Biochemist: What is the target, and where does the binder sit?

Structural biologist: It is an EthD domain-containing protein from Penicillium. A 63-residue helical minibinder covers a site built from helices, strands and loops, with both hydrophobic and charged side chains. All structures and binding effects here are computed; none are measured.

Biochemist: The target sequence is: MNPNGLSWPTKDLHASTRNGSTWGYVIYRTTYTPHSNAAFLRIIDLLNSYMKQGLYSECVSSENSTSTDTDLTSYHEIWAQHRPIVMNHPRFDGASIDLIRPHFRCWVGQQEDQGYCTQYRMCMVIDEESLQTLLDALPPQECSDEKIIDPMRHVKVVTLLPDSDDEFDSFLGG

The starting binder, our first reference, is: MSKKEFEEIKKEYLKLKSFFEPLLLDEKEYERRRKKGKEGMSFFQQLVGIDWLAKKLEEAKKQ

The two are predicted to dock like this:
Amino acid sequence: MNPNGLSWPTKDLHASTRNGSTWGYVIYRTTYTPHSNAAFLRIIDLLNSYMKQGLYSECVSSENSTSTDTDLTSYHEIWAQHRPIVMNHPRFDGASIDLIRPHFRCWVGQQEDQGYCTQYRMCMVIDEESLQTLLDALPPQECSDEKIIDPMRHVKVVTLLPDSDDEFDSFLGG
Amino acid sequence: MSKKEFEEIKKEYLKLKSFFEPLLLDEKEYERRRKKGKEGMSFFQQLVGIDWLAKKLEEAKKQ
């Protein structure tokens, strides 16, 4: 029997929230076109709803259905600590990942924090390309229709770790 | 952590990050990643997984 089938990443996140940590990702907006002005906050809400639904779905599928009891304690405890941070300022218009990464590293260095937090290892970037993939996306409750999948929806992810094998050689050496 | 374990975690980390990179791949690779992303992991699982792997790699560096 698998009484708690949460993946290791989710188990680790849950433990962090029980130790008082918040979690959530910094999101940089790098597109400031007129249509992005109209859509950006809705897109943030959309991304958060997919985060919420993904967590919920994992927690539900990990519960032992033979008990007929749906214990969503893990879901509620984890979600209660979700605190995304949105970097929504025209200064970032058109910024490349090579500009965002140093800004993020500096921002992290300015934060007073008692422990390790997901806000401090990686961030998301919503540039014009990513935004275009998301403009007509539906909330997760409305996405059961598989026939409406185009284009592939994504955001960009930036970490403070290397992006390639070549860069990892320096990471280990340094 | 052994050198083999580090390489396996690094490989998985880079693989998960590729779901969020611009698609510079041919159409077969694009469709494979699109299908895999929908079938295998939620948006939540992808981000939290990348974060968890990044944490493991950082811990390995401090060793």
């Amino acid at each position: 029997m698998n009484p708690n089938g949460l993946s290791w990443p989710t188990k680790d996140l849950h433990a962090s929230t029980r130790n008082g940590s918040t979690w959530g990702y910094v999101i940089y907006r790098t597109t400031y076109t007129p249509h992005s002005n109209a859509a950006f906050l809705r897109i943030i809400d959309l991304l958060n709803s997919y985060m919420k639904q993904g967590l919920y779905s994992e927690c539900v599928s990990s519960e032992n259905s033979t008990s007929t009891d749906t214990d969503l304690t893990s879901y509620h405890e984890i979600w209660a600590q979700h605190r995304p941070i949105v970097m929504n300022h025209p200064r970032f218009d058109g910024a490349s990942i090579d500009l965002i990464r140093p800004h993020f590293r500096c921002w992290v260095g300015q934060q007073e924090d008692q422990g390790y937090c997901t806000q401090y290892r990686m961030c998301m970037v919503i540039d014009e390309e990513s935004l275009q993939t998301l403009l007509d996306a539906l909330p997760p409750q409305e996405c059961s229709d598989e026939k409406i999948i185009d284009p592939m929806r994504h955001v960009k992810v930036v970490t403070l770790l290397p992006d390639s094998d070549d860069e990892f050689d320096s990471f280990l050496g340094g | 952590m052994s050198k083999k374990e580090f390489e396996e975690i690094k490989k998985e980390y880079l693989k998960l990050k590729s779901f969020f990179e611009p698609l510079l791949l041919d159409e077969k690779e694009y469709e494979r990643r699109r299908k895999k992303g929908k079938e295998g992991m939620s948006f939540f699982q992808q981000l939290v997984g990348i974060d968890w792997l990044a944490k493991k790699l950082e811990e390995a560096k401090k060793q």

Would ordering p.Leu24Pro give me a better binder?

Structural biologist: Yes, by prediction, and it becomes the reference. Leu24, in a loop, has no stable contact, and proline only grazes target Glu129. Binder Phe20 gains a backbone hydrogen bond to target Val157, so proline may help by shaping the loop.

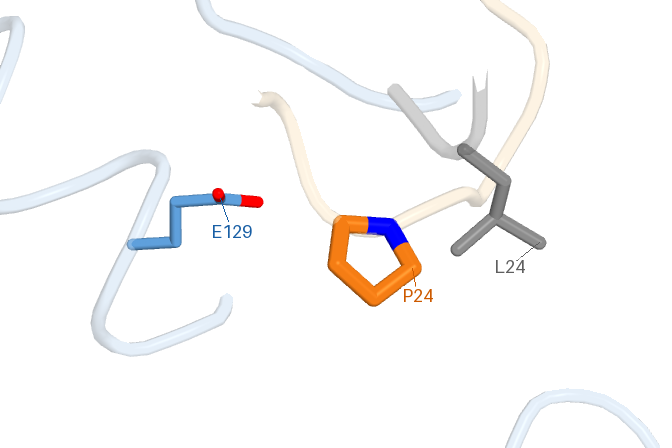
Close-up of p.Leu24Pro by target Glu129, with the old side chain gray, the new one orange and target residues blue. Only one of the repeated predictions is pictured each time, with dashes for its possible hydrogen bonds; the discussion ignores those that don't recur across predictions.

Biochemist: What's the verdict on p.Pro22Thr/p.Phe44Tyr?

Structural biologist: Unfavourable, with weaker predicted binding. The pose shifts, and loop residue 22 trades target Ile97 for His154. In the third helix, Tyr44 hydrogen-bonds to target Thr10 but loses phenylalanine's contact with target Leu13. Either mutation could be responsible.

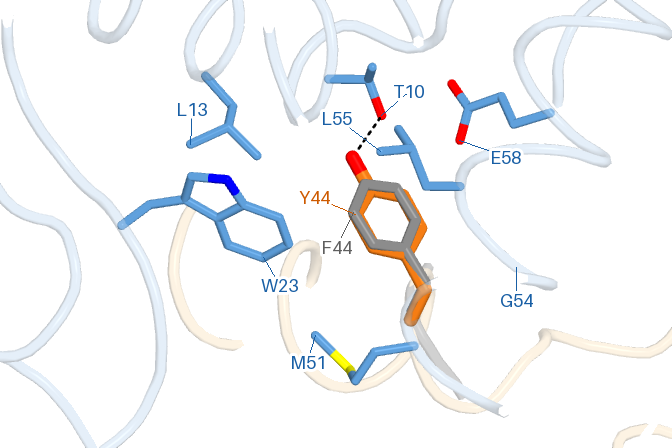
p.Phe44Tyr among target Thr10, Leu13, Trp23, Met51, Gly54 and Leu55.

Biochemist: Is p.Pro22Thr/p.Glu39Lys deleterious to binding?

Structural biologist: Yes, in the model. The pose again shifts, putting Thr22 against target His154 and Lys156, while loop residue 39 has no stable contact either way. Both weaker mutants lack Pro22, suggesting its rigidity matters, though neither isolates it.

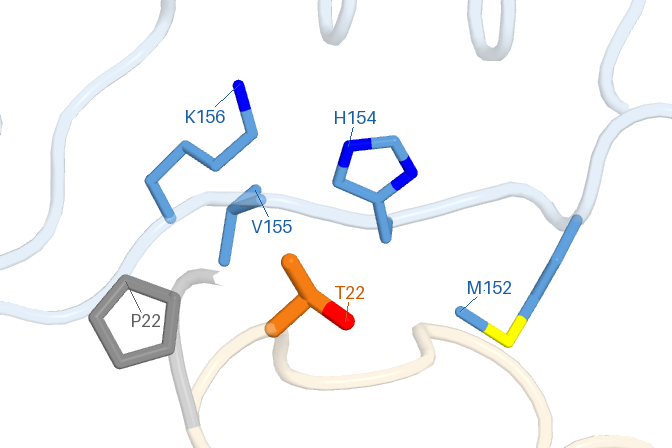
p.Pro22Thr beside target Met152, His154, Val155 and Lys156.

Biochemist: Does p.Phe20Asn/p.Pro24Arg/p.Lys61Ala strengthen or weaken the complex?

Structural biologist: Neither, as predicted. Asn20 gives up phenylalanine's packing on target Val155 and Val157, and Ala61 loses a hydrogen bond to the backbone of target Phe171. Arg24 reaches target Met152 in a shifted pose, perhaps compensating.

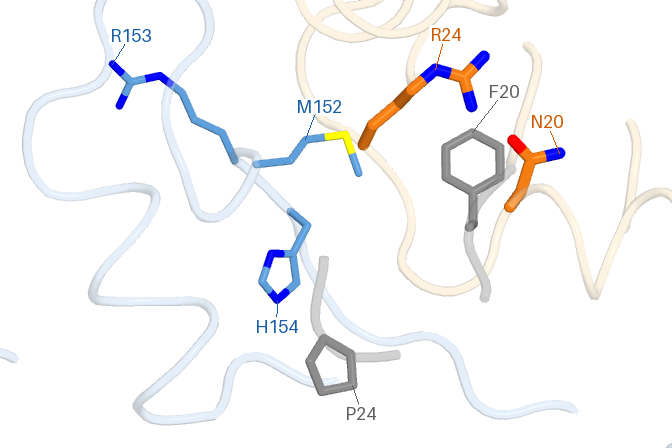
p.Phe20Asn and p.Pro24Arg with target Met152, Arg153 and His154.

Biochemist: Is p.Asp26Ile/p.Glu31Val/p.Phe44Tyr going to bind worse?

Structural biologist: No, it is predicted to bind better, and becomes the reference. Where Asp26 had no lasting contact, isoleucine lies against target Tyr50 and Arg153. Tyr44 again offers its hydroxyl to target Thr10; residue 31 stays off the interface. As the pose shifts, binder Leu23 pairs backbones with target Val155 and Phe20 disengages. No single mutation can take the credit.

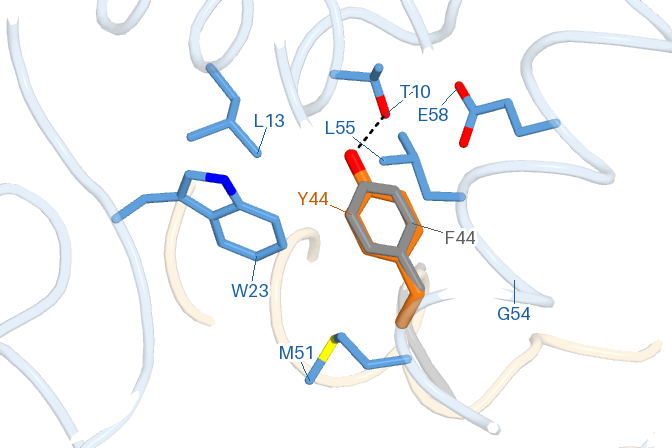
p.Phe44Tyr with target Thr10, Trp23, Met51, Gly54 and Leu55.

Biochemist: Does p.Tyr13Leu/p.Lys55Glu/p.Lys61Pro show enhanced affinity over the reference?

Structural biologist: No, predicted affinity is greatly diminished. Leu13, in the first helix, loses tyrosine's hydrogen bond to target Thr159 and its packing on target Phe168. Reversing the charge at 55 breaks a salt bridge to target Asp12. Pro61 leaves target Phe171 and may disturb the end of its helix.

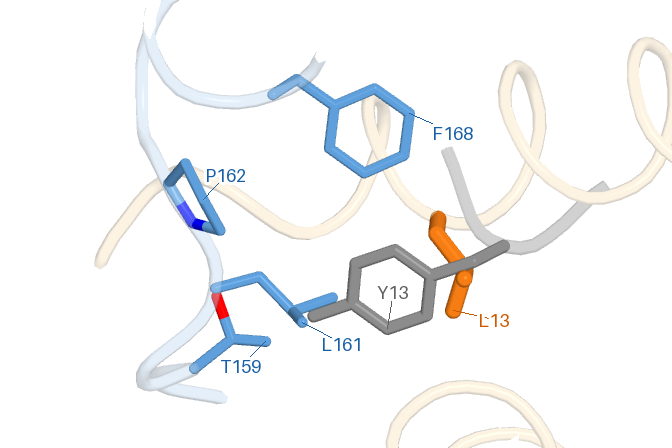
p.Tyr13Leu near target Thr159, Leu161, Pro162 and Phe168.

Biochemist: Would ordering p.Lys17Ala/p.Ile26Gln/p.Lys61Ala get me a better binder?

Structural biologist: No, a worse one is expected. Ala17 cannot make lysine's salt bridge to target Asp163, Gln26 keeps target Tyr50 but loses Arg153, and Ala61 leaves target Phe171. Ala61 also appeared in a neutral mutant, which casts more suspicion on the other two.

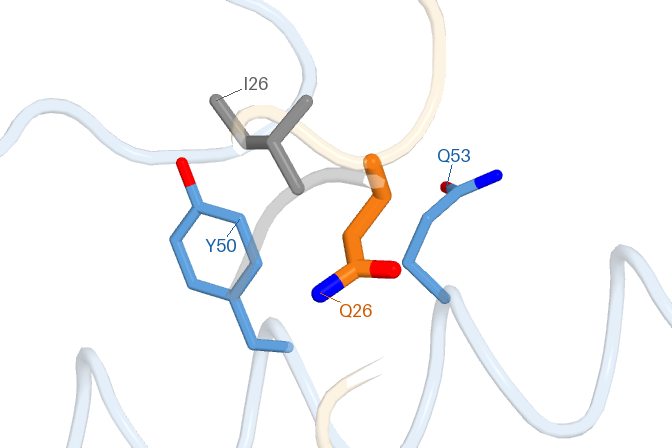
p.Ile26Gln beside target Tyr50 and Gln53.

Biochemist: And the verdict on p.Gln45Met/p.Leu47Gln/p.Val48Glu?

Structural biologist: Very unfavourable: predicted binding is far weaker, with no reliable placement of the binder. In the reference, Gln45 is peripheral, but Leu47 nestles against target Tyr25, Met51, Met122 and Met124, and Val48 against target Pro9. Polar groups probably pay heavily to shed water on that hydrophobic surface.

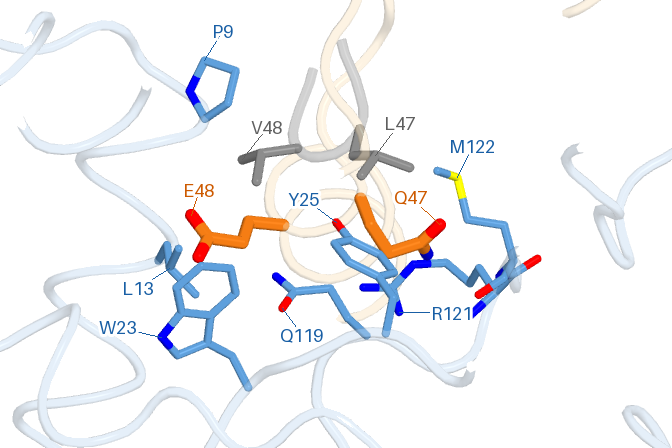
p.Leu47Gln and p.Val48Glu, overlaid on the earlier pose, with target Pro9, Trp23, Tyr25 and Met122.

Biochemist: Is p.Glu58Ala deleterious?

Structural biologist: No, it is predicted to be neutral. Glu58, late in the third helix, forms a salt bridge with target Arg121, whereas alanine just brushes target Leu161. That bridge apparently adds little, perhaps because water competes for both charges.

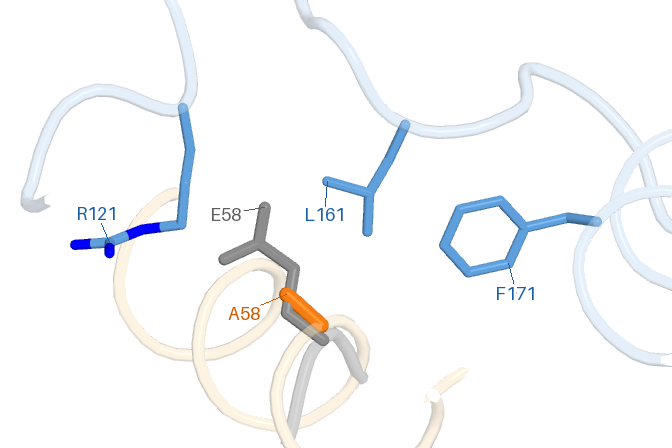
p.Glu58Ala with target Arg121, Leu161 and Phe171.

Biochemist: Does p.Glu58Val strengthen or weaken the complex?

Structural biologist: Neither, in the model. Valine also drops the bridge and rests on target Leu161, without net benefit. The reference keeps Glu58.

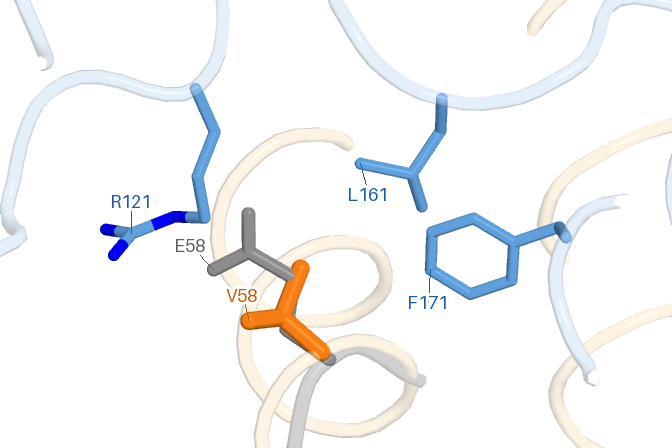
p.Glu58Val with target Arg121, Leu161 and Phe171.

Biochemist: Is p.Glu39Asp going to bind worse?

Structural biologist: Yes, worse by prediction. The shorter acid loses a glancing contact with target Met1, and binder Ile26 leaves target Arg153, but these changes hardly explain it. It does warn against blaming Thr22 alone when Lys39 accompanied it.

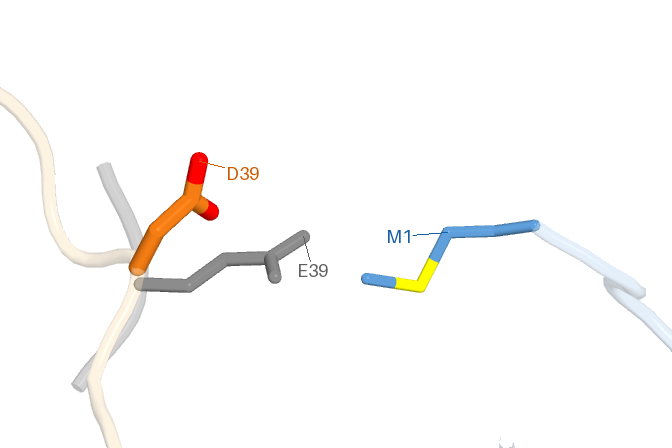
p.Glu39Asp near target Met1.

Biochemist: Does p.Phe20Ala/p.Gly49Thr show enhanced affinity?

Structural biologist: Yes, predicted affinity is enhanced, and this is the new reference. Phe20 no longer had a stable contact, and alanine skims target Val157. Thr49, in the third helix, sits against target Pro9, which glycine scarcely reached. Filling that gap and removing a flexible glycine may help, but the two mutations aren't separated.

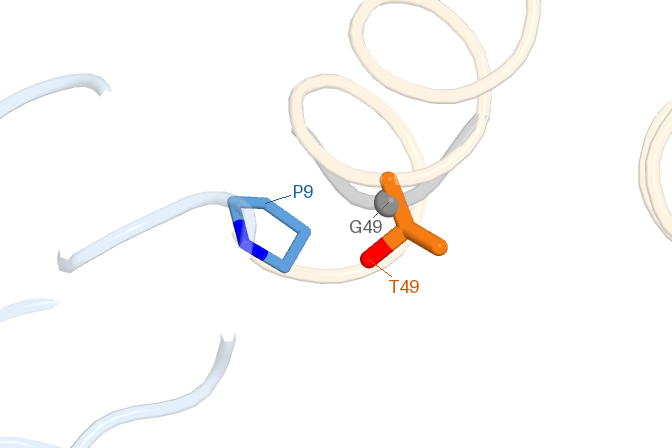
p.Gly49Thr beside target Pro9.

Biochemist: Would ordering p.Leu25Trp give me a better binder?

Structural biologist: No, a much worse one is predicted. Tryptophan keeps this loop position's contacts with target Tyr50 and Arg153 and adds target Leu47 and Leu134. However, binder Pro22 and Glu29 lose target Met152, and Ile26 loses target Tyr50. The bulky ring seems to unseat its neighbours.

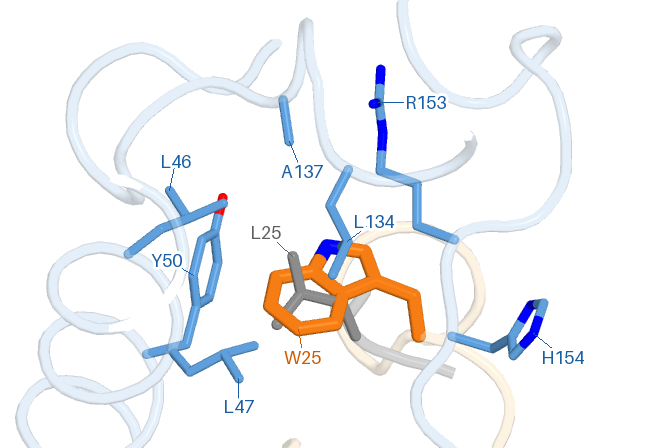
p.Leu25Trp among target Leu47, Tyr50, Leu134 and Arg153.

Biochemist: What's the verdict on p.Lys61His?

Structural biologist: Neutral; computed binding is unchanged. Near the binder's C-terminus, histidine keeps touching target Phe171 and exchanges lysine's hydrogen bond for contact with target Leu172, apparently an even trade.

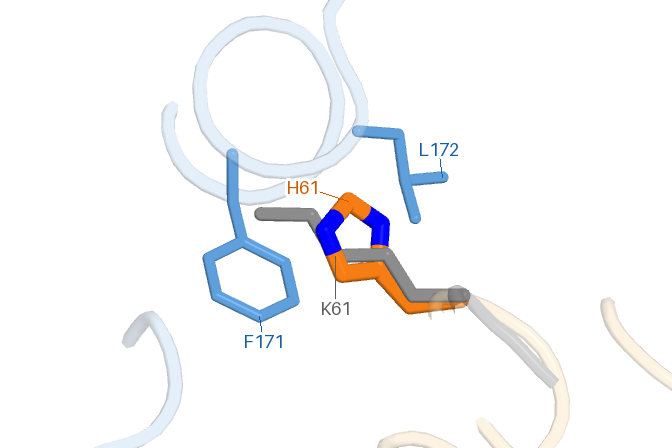
p.Lys61His beside target Phe171 and Leu172.

Biochemist: Is p.Leu14Phe deleterious?

Structural biologist: No, neutral in the model. From the first helix, both side chains cover target Asp163, Ser164 and Phe168, so the larger ring finds no new partner. Leu14 stays.

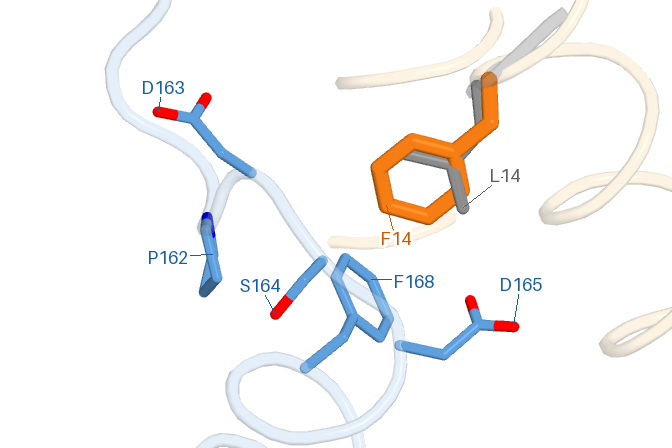
p.Leu14Phe with target Asp163, Ser164 and Phe168.

Biochemist: Does p.Tyr44Glu strengthen or weaken the complex?

Structural biologist: It is predicted to weaken it greatly, leaving no trustworthy pose. Tyr44 fits against target Trp23, Met51, Gly54 and Leu55 while hydrogen-bonding to Thr10. That largely nonpolar pocket accepts phenylalanine or tyrosine, but probably cannot accommodate a charge.

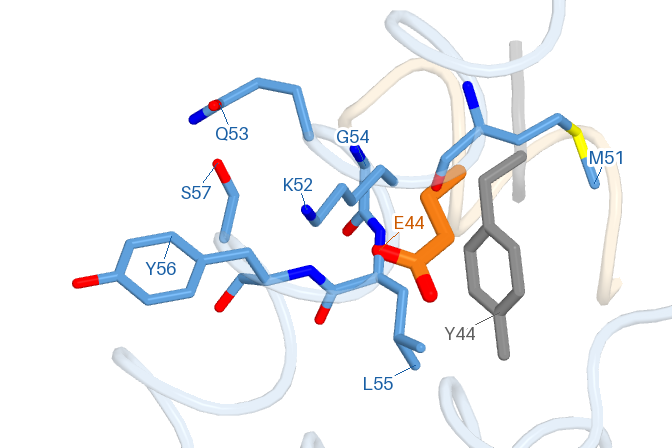
p.Tyr44Glu, overlaid on the earlier pose, near target Met51, Gly54 and Leu55.

Biochemist: Is p.Leu25Tyr/p.Glu29Phe/p.Phe43Trp going to bind worse?

Structural biologist: Yes, far worse by prediction. The pose shifts, and Tyr25 loses leucine's packing and its backbone bond to target Arg153. Residue 29, in the second helix, moves from target Met152 to Val155 and Val157. Trp43 keeps most of phenylalanine's partners but loses target Leu47. The added bulk may push the loop out of register, though the blame can't be divided.

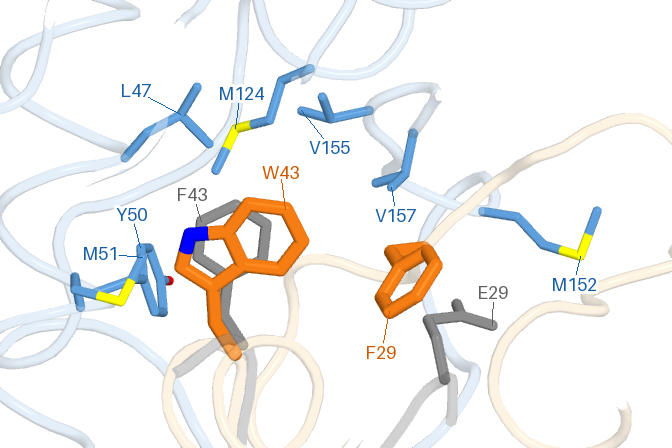
p.Phe43Trp and p.Glu29Phe with target Leu47, Tyr50, Met51, Met124, Val155 and Val157.

Biochemist: Which design is best overall?

Structural biologist: The one carrying p.Phe20Ala/p.Leu24Pro/p.Asp26Ile/p.Glu31Val/p.Phe44Tyr/p.Gly49Thr. It is predicted to bind far better than the start, with a confidently modelled interface.

Its sequence is: MSKKEFEEIKKEYLKLKSFAEPLPLIEKEYVRRRKKGKEGMSFYQQLVTIDWLAKKLEEAKKQ

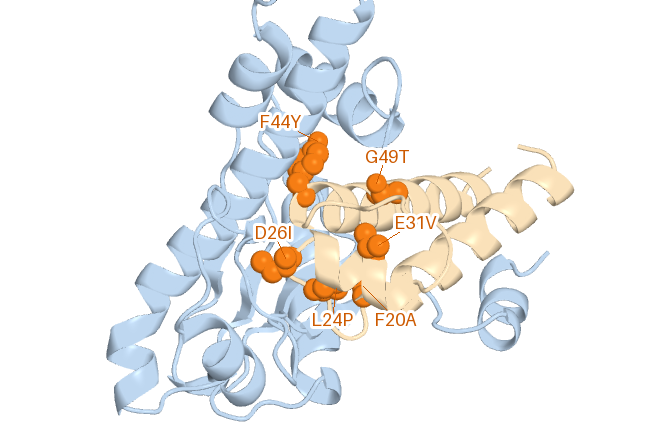
The final complex, target pale blue and binder pale orange, with side chains that differ from the start as orange spheres.

Biochemist: So what does this target want from a binder?

Structural biologist: The predictions favor a hydrophobic core on the third helix: Phe43 and Leu47 against target Met51 and Met124, an aromatic ring at 44 beside target Trp23, and Val48 and Thr49 on target Pro9. They favor a loop with Pro22 and Pro24, whose Leu23 and Leu25 pair backbones with target Val155 and Arg153, and with Ile26 on target Tyr50.

Further out, they support keeping Tyr13 on target Leu161 and Phe168, and lysines at 17 and 55 facing target Asp163 and Asp12, though those positions only changed in combination. Positions 14, 58 and 61 tolerate some substitution. The predictions argue against charged or strongly polar side chains in the core, large aromatics at 25, and shortening Glu39.